A binder for this site on the Amycolatopsis glyoxalase had to cover a chemically mixed surface. Nonpolar side chains lay beside a stretch of small residues with accessible backbone, and a short helix placed acidic, basic and aliphatic groups close together. The problem was to bury the nonpolar parts without leaving the polar groups short of partners.

The target sequence was: MTILKTYARLWADDLDGTLPVLRELTGEEPHLRLAFERVELGAIGDFLVIAGPAAERAKYAHASATVLVDDLDEAEATLEASGATITTAKTAGPTGRFLYARHAGGAEAEYVEWTPDLVRRILG

The starting design, an 80-residue helical minibinder, was: SEELSDEELVEEFAEVAKEYLDEDDAELFEEWAKSPNPLSALYNMAAYFELLLDGGDLDEEQREALSEAVRKLRARLRAA

This is the structural model for those sequences.
């Protein structure tokens, strides 16, 4: 199992209001932009911006990072063996399979295995 | 006005996936369609279509079918 990329999560009112400064800081354009429920998700550099009404984006505030892995089953096994708690079981989402795990000490992160097409398009 | 219910839109998205996308995608949409909350299914299905539309790998017929389904959902969400 390999970590392909790690995103620091940012919570914002508005994606279009946040992206200009992140473009400037990173020197990059967003590589993924997705509307989901009542939030917009924008990935740029190593940031994942979760933007929308406060109540809606708060649903994501329990996890500080999104970690992209090449094998979610193996990542889950490693997390469980390390003593982490799976707080959201493996689920199929629009970008691929994901889970949430809370590590010993309280840090929580999302672990995602993107579809092969997304890996090729964005990382390839 | 052709207002579809949430349940009817779920069926339409699943039918579009079956008709225009591959078997794995159709199976994924069928699994999402089993959700007791049709709006939750629609959010996943629409997000998946939007990712494909943004990716550029679709032919014109596929793009039209996926875009139309997404447009119908957006119209329903605005009306609600």

All structures and effects on binding were computed with a model, and none was measured. Each candidate carried a mutation in the binder and was compared with the reference, meaning the best design up to that point.

In the starting complex, W32 on binder helix 2 lay against target A92, G93 and P94 and formed a hydrogen bond to the A92 backbone. On binder helix 3, Y43 met target F36 and E37, while A47, Y48 and L51 gathered around target P94.

The mutation N44D, in helix 3, came out far behind in the prediction. The asparagine had only grazed target F36, G93 and P94, yet with aspartate the binder could not be placed reliably on the target. Since the two side chains are almost the same shape, the likely cost was chemical: a hydrogen-bond donor was removed, and a charge was put beside a largely nonpolar surface.

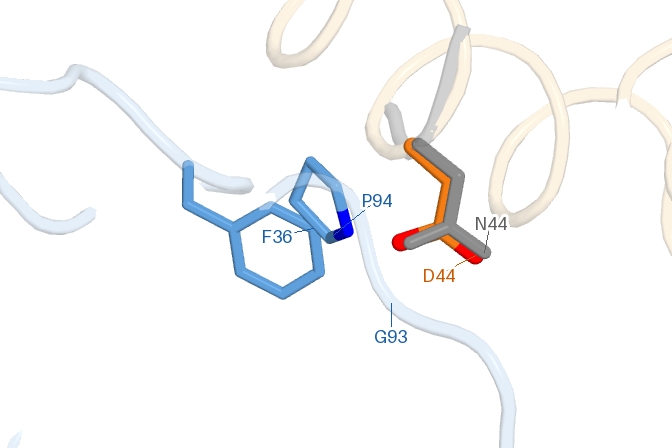
N44D overlaid on the reference pose near target F36, G93 and P94, with the old side chain in gray, the new one in orange and target residues in blue. Dashes in these pictures mark polar contacts in a single prediction; a bond that most other predictions lack is treated as absent in the text.

A47L, a turn further along the helix, also fell far behind. The alanine methyl group had rested against target L34 and P94, and the leucine candidate had no dependable binding mode. Although leucine suits nonpolar neighbors, this gap was probably too shallow for it.

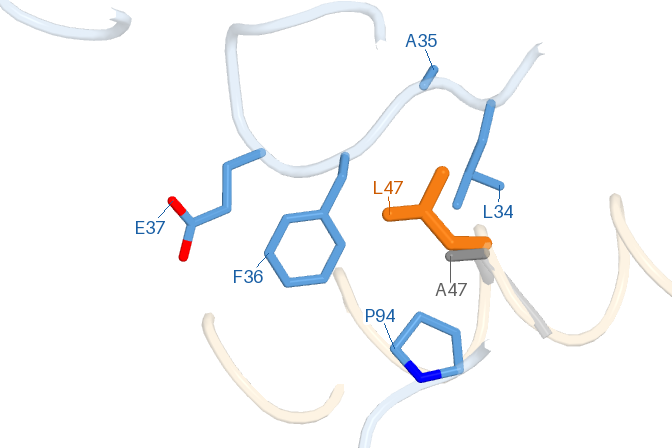
A47L superimposed on the reference pose, with target L34, F36 and P94.

With L51F, the prediction dropped far below the reference. This helix 3 leucine had contacted target L34, P94 and T95, and its backbone had hydrogen-bonded to target R121. No trustworthy complex emerged with phenylalanine, perhaps because a rigid, flat ring could not occupy the space of a branched aliphatic chain.

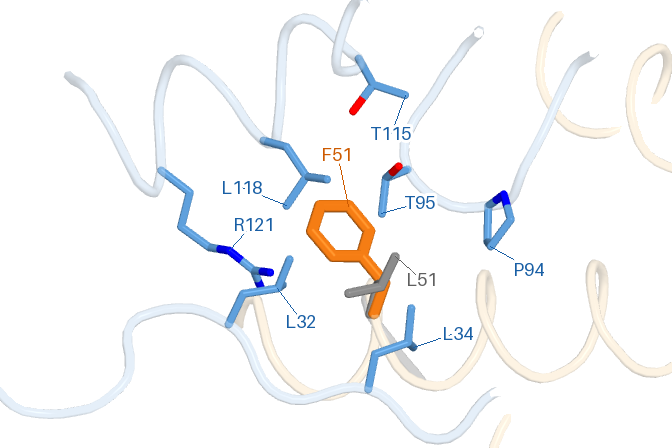
L51F laid onto the reference pose among target L34, P94, T95 and R121.

In helix 2, D25V finished far behind. The aspartate had made no persistent contact with the target, so the contacts did not explain why the valine left the binder's placement uncertain. Valine is a poor helix former, and an effect on the binder's own structure was one possibility.

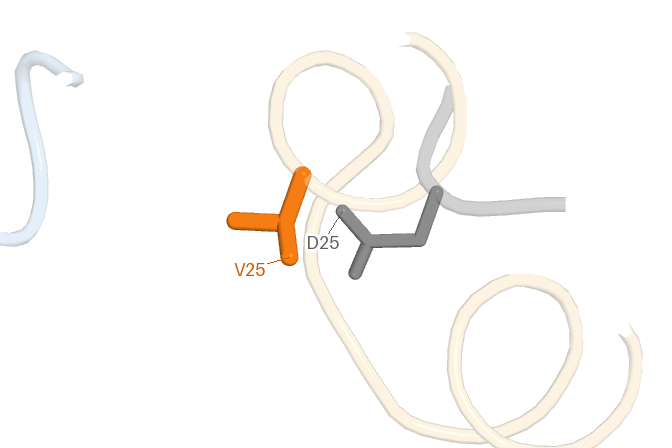
D25V, with no target residue close enough to be drawn.

The L28W candidate, also altered in helix 2, trailed by a wide margin. The leucine had just brushed target A92. A large indole could in principle have covered more surface, but no convincing complex was predicted, suggesting that the ring was hard to accommodate here.

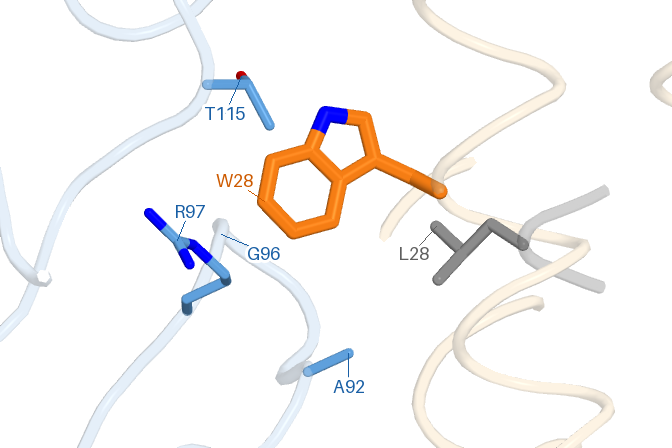
L28W beside target A92, G96, R97 and T115.

Y43W put the design far behind in the prediction. The tyrosine had leaned on target F36 and E37, whereas the tryptophan candidate found no well-defined position. Aromatic character alone was apparently insufficient in this reference, and the ring's shape or hydroxyl group may have mattered.

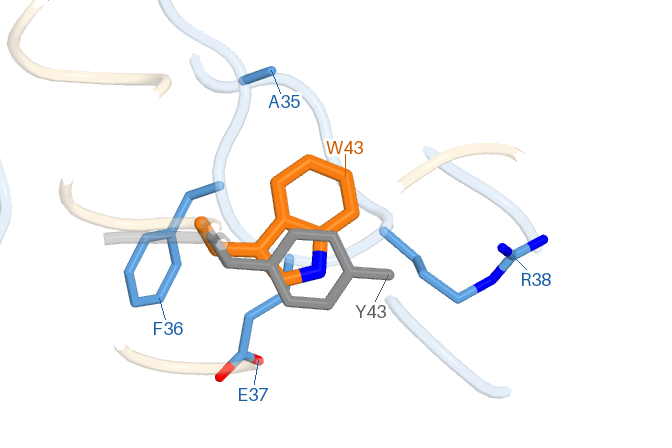
Y43W next to target A35, F36, E37 and R38.

A47R likewise came out far behind. Alanine's fit against target L34 and P94 gave way to a complex that could not be modelled with confidence. Taken with A47L, this pointed to limited room at position 47, with the burial of a charge as a possible further cost.

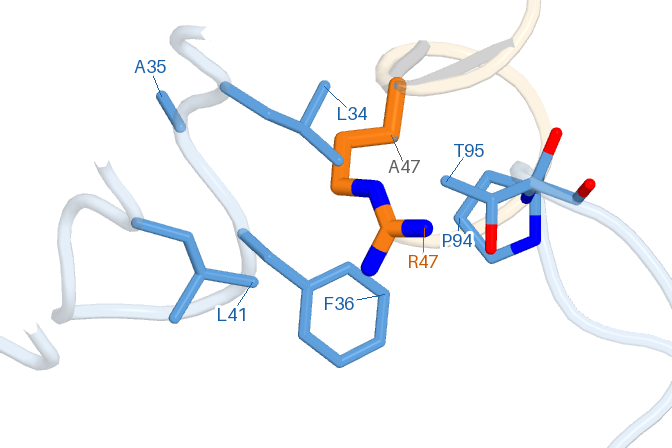
A47R overlaid on the reference pose, with target L34, F36, P94 and T95.

The prediction placed Y43H far behind the reference. Histidine offered a smaller, more polar ring where tyrosine had met target F36 and E37, and the binding mode became uncertain. With both a larger and a smaller ring disfavored, the starting arrangement seemed to depend on tyrosine's particular fit.

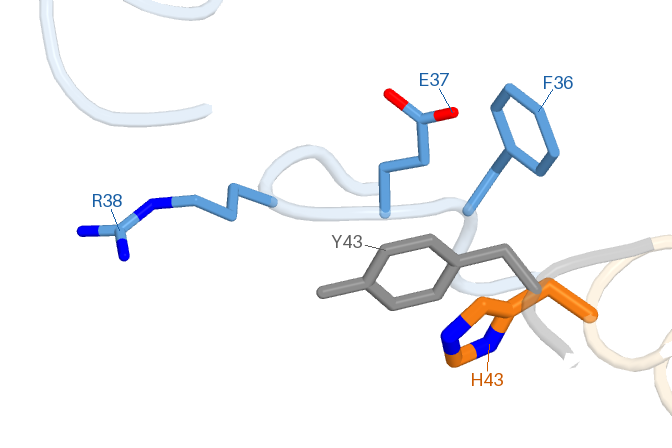
Y43H near target F36, E37 and R38.

W32L ended far behind as well. The tryptophan had spread over target A92, G93 and P94 while hydrogen-bonding to the A92 backbone, and its replacement yielded no reliable complex. Leucine has neither a broad face nor a side-chain NH, both of which plausibly suited a stretch where small residues left the main chain exposed.

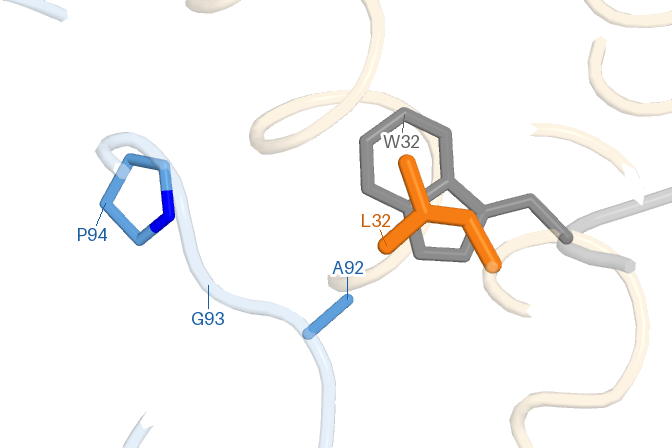
W32L facing target A92, G93 and P94.

G55L, at the end of helix 3, came out ahead in the prediction and became the reference. Glycine had scarcely reached target R121, but leucine nestled against both R121 and I122. Isoleucine and the aliphatic stem of arginine are natural partners for leucine, so added nonpolar burial was a reasonable explanation.

The binder also shifted on the target. Its loop residue D22 gained a salt bridge to target R120, while approaching the like charge of target D117, and binder D24 settled against target P116. In exchange, binder W32 lost its hydrogen bond to target A92, and binder Y43 and A47 parted from target F36 and P94, respectively. The advantage may therefore have reflected the whole rearrangement.

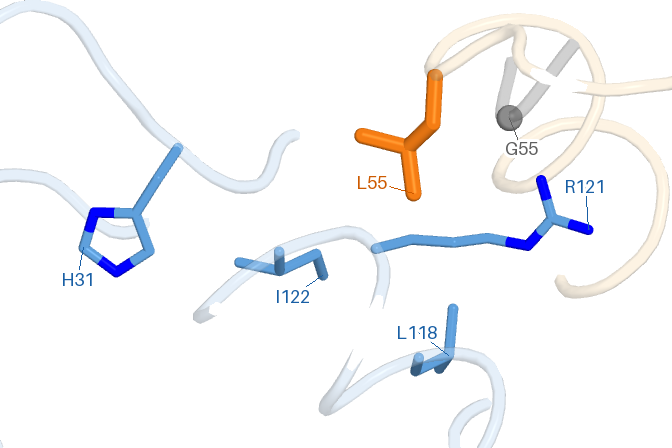
G55L with target H31, L118, R121 and I122.

Made on top of G55L, Y43S moved ahead in the prediction and was carried forward in the reference. After the shift, the tyrosine had retained only target E37 as a partner, and serine made no lasting contact. Binder N44 also left target P94, and binder D57 lost a salt bridge to target R121. These losses did not account for the gain. The ring may have become dispensable once it had left target F36, although serine was never tried in the starting design.

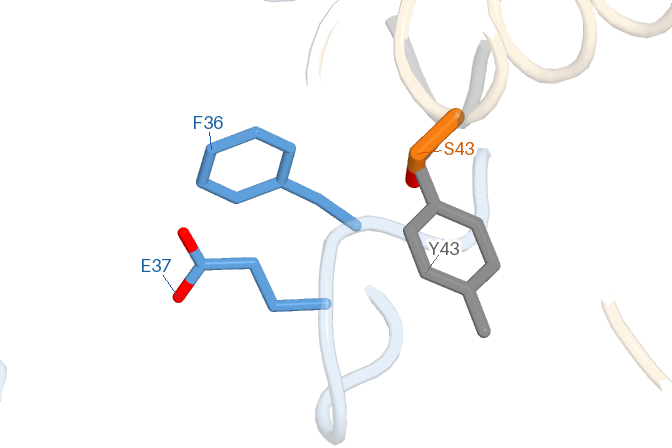
Y43S alongside target F36 and E37.

Against this double mutant, L28K came out far behind. The leucine now lay on target G96, and lysine left the binder without a credible placement. Because glycine lets a neighbor approach the backbone closely, a charged amine there might have lost its water without gaining an adequate partner.

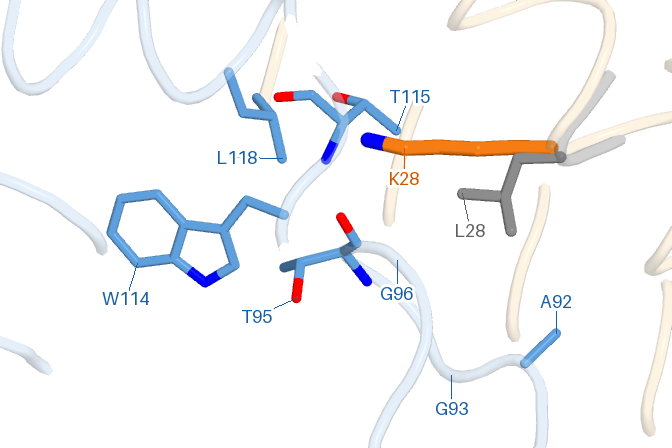
L28K superimposed on the reference pose near target A92, G96, W114 and T115.

L28N, too, lagged far behind in the prediction, though a complex was still defined. The asparagine touched target T115 instead of G96. Binder N44 gained a hydrogen bond to the target A92 backbone and contacts with target G93 and P94, but binder E31 left target A92, and the binder G56 backbone lost its hydrogen bond to target R121. Together, the tryptophan, lysine and asparagine results suggested a preference for a medium-sized nonpolar residue at position 28.

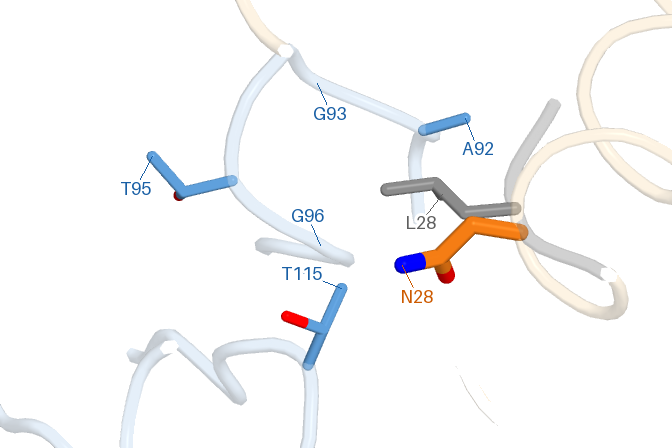
L28N among target A92, G93, G96 and T115.

The helix 3 mutation L52F left the candidate far behind. Leucine had lain against target R121, and with phenylalanine the model could not settle on a complex. Aromatic rings can stack on arginine, but the geometry here presumably suited the smaller, branched side chain.

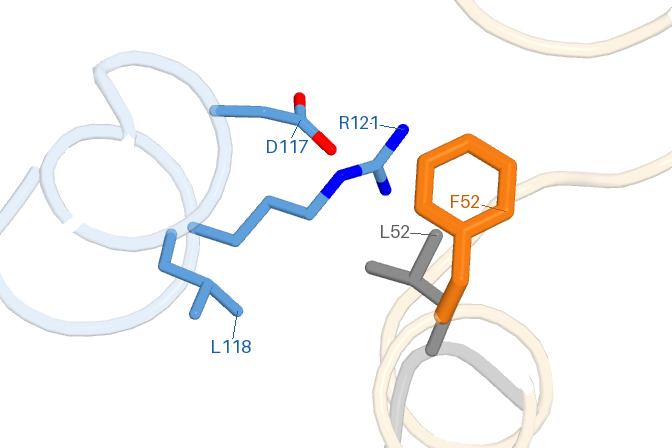
L52F close to target D117, L118 and R121.

D22P came out about level with the reference and was not retained. In this binder loop, aspartate had paired with target R120 while sitting near the negative charge of target D117. Proline simply rested against D117, so the removal of an attraction and a repulsion may have roughly cancelled. At target R121, a salt bridge from binder D57 returned, and the backbone hydrogen bond from binder G56 disappeared.

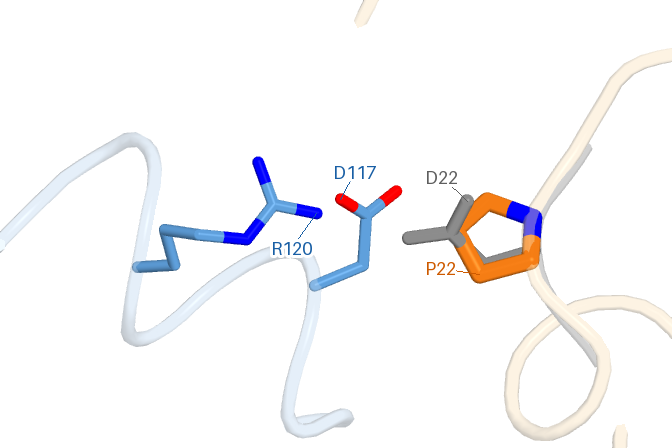
D22P beside target D117 and R120.

For Y48A, in helix 3, the prediction fell far behind. The tyrosine had contacted target T95, T115 and L118 and hydrogen-bonded to T115, whereas alanine reached only target P94. Elsewhere, binder W32 moved its hydrogen bond from the target G93 backbone to that of A92, binder E31 also bonded there, and binder L28 met target R97. Binder D22 and D25 lost their respective salt bridge to target R120 and packing against target D117. Such widespread changes suggested that the tyrosine had helped to hold the whole binder in register.

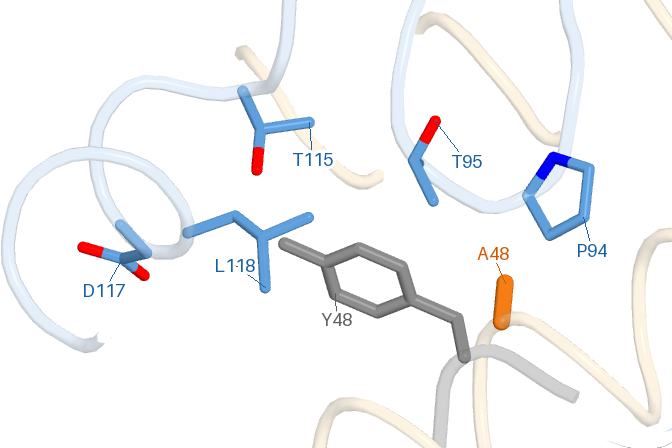
Y48A with target P94, T95, T115 and L118.

The best design overall carried G55L and Y43S. It came out ahead of the starting design in the prediction, and its interface was modelled with confidence.

Its sequence was: SEELSDEELVEEFAEVAKEYLDEDDAELFEEWAKSPNPLSALSNMAAYFELLLDLGDLDEEQREALSEAVRKLRARLRAA

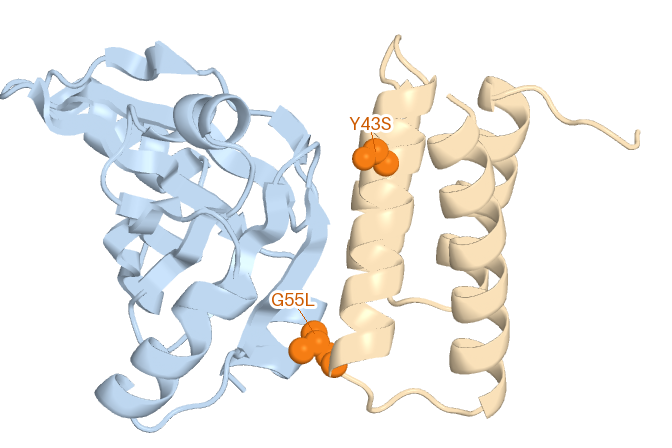
The whole final complex, with the target in pale blue, the binder in pale orange and the side chains changed by Y43S and G55L as orange spheres.

The predictions favored an interface built on aromatic residues that both covered surface and formed hydrogen bonds. Binder W32 lay across target A92, G93 and P94 and bonded to the G93 backbone, while binder Y48 spanned target T95, T115 and L118 and bonded to T115. Around them, the preferred binder side chains were leucines: L28 on target G96, L51 on target L32 and L118, L52 on target R121, and L55 on target R121 and I122.

At the polar edge, binder position 22 accepted aspartate or proline. Aspartate was preferred to valine at position 25, and in the final complex it hydrogen-bonded to target T115 despite lying near target D117. The backbone of binder G56 and D57 supplied hydrogen bonds to target R121. Serine was favored at binder position 43 with L55 present, whereas tryptophan and histidine had fared poorly in the starting design. In the backgrounds tested, the predictions argued against a negative charge at binder position 44, bulk at 47, aromatic replacements at 28, 51 or 52, polar residues at 28, and trimming either W32 or Y48.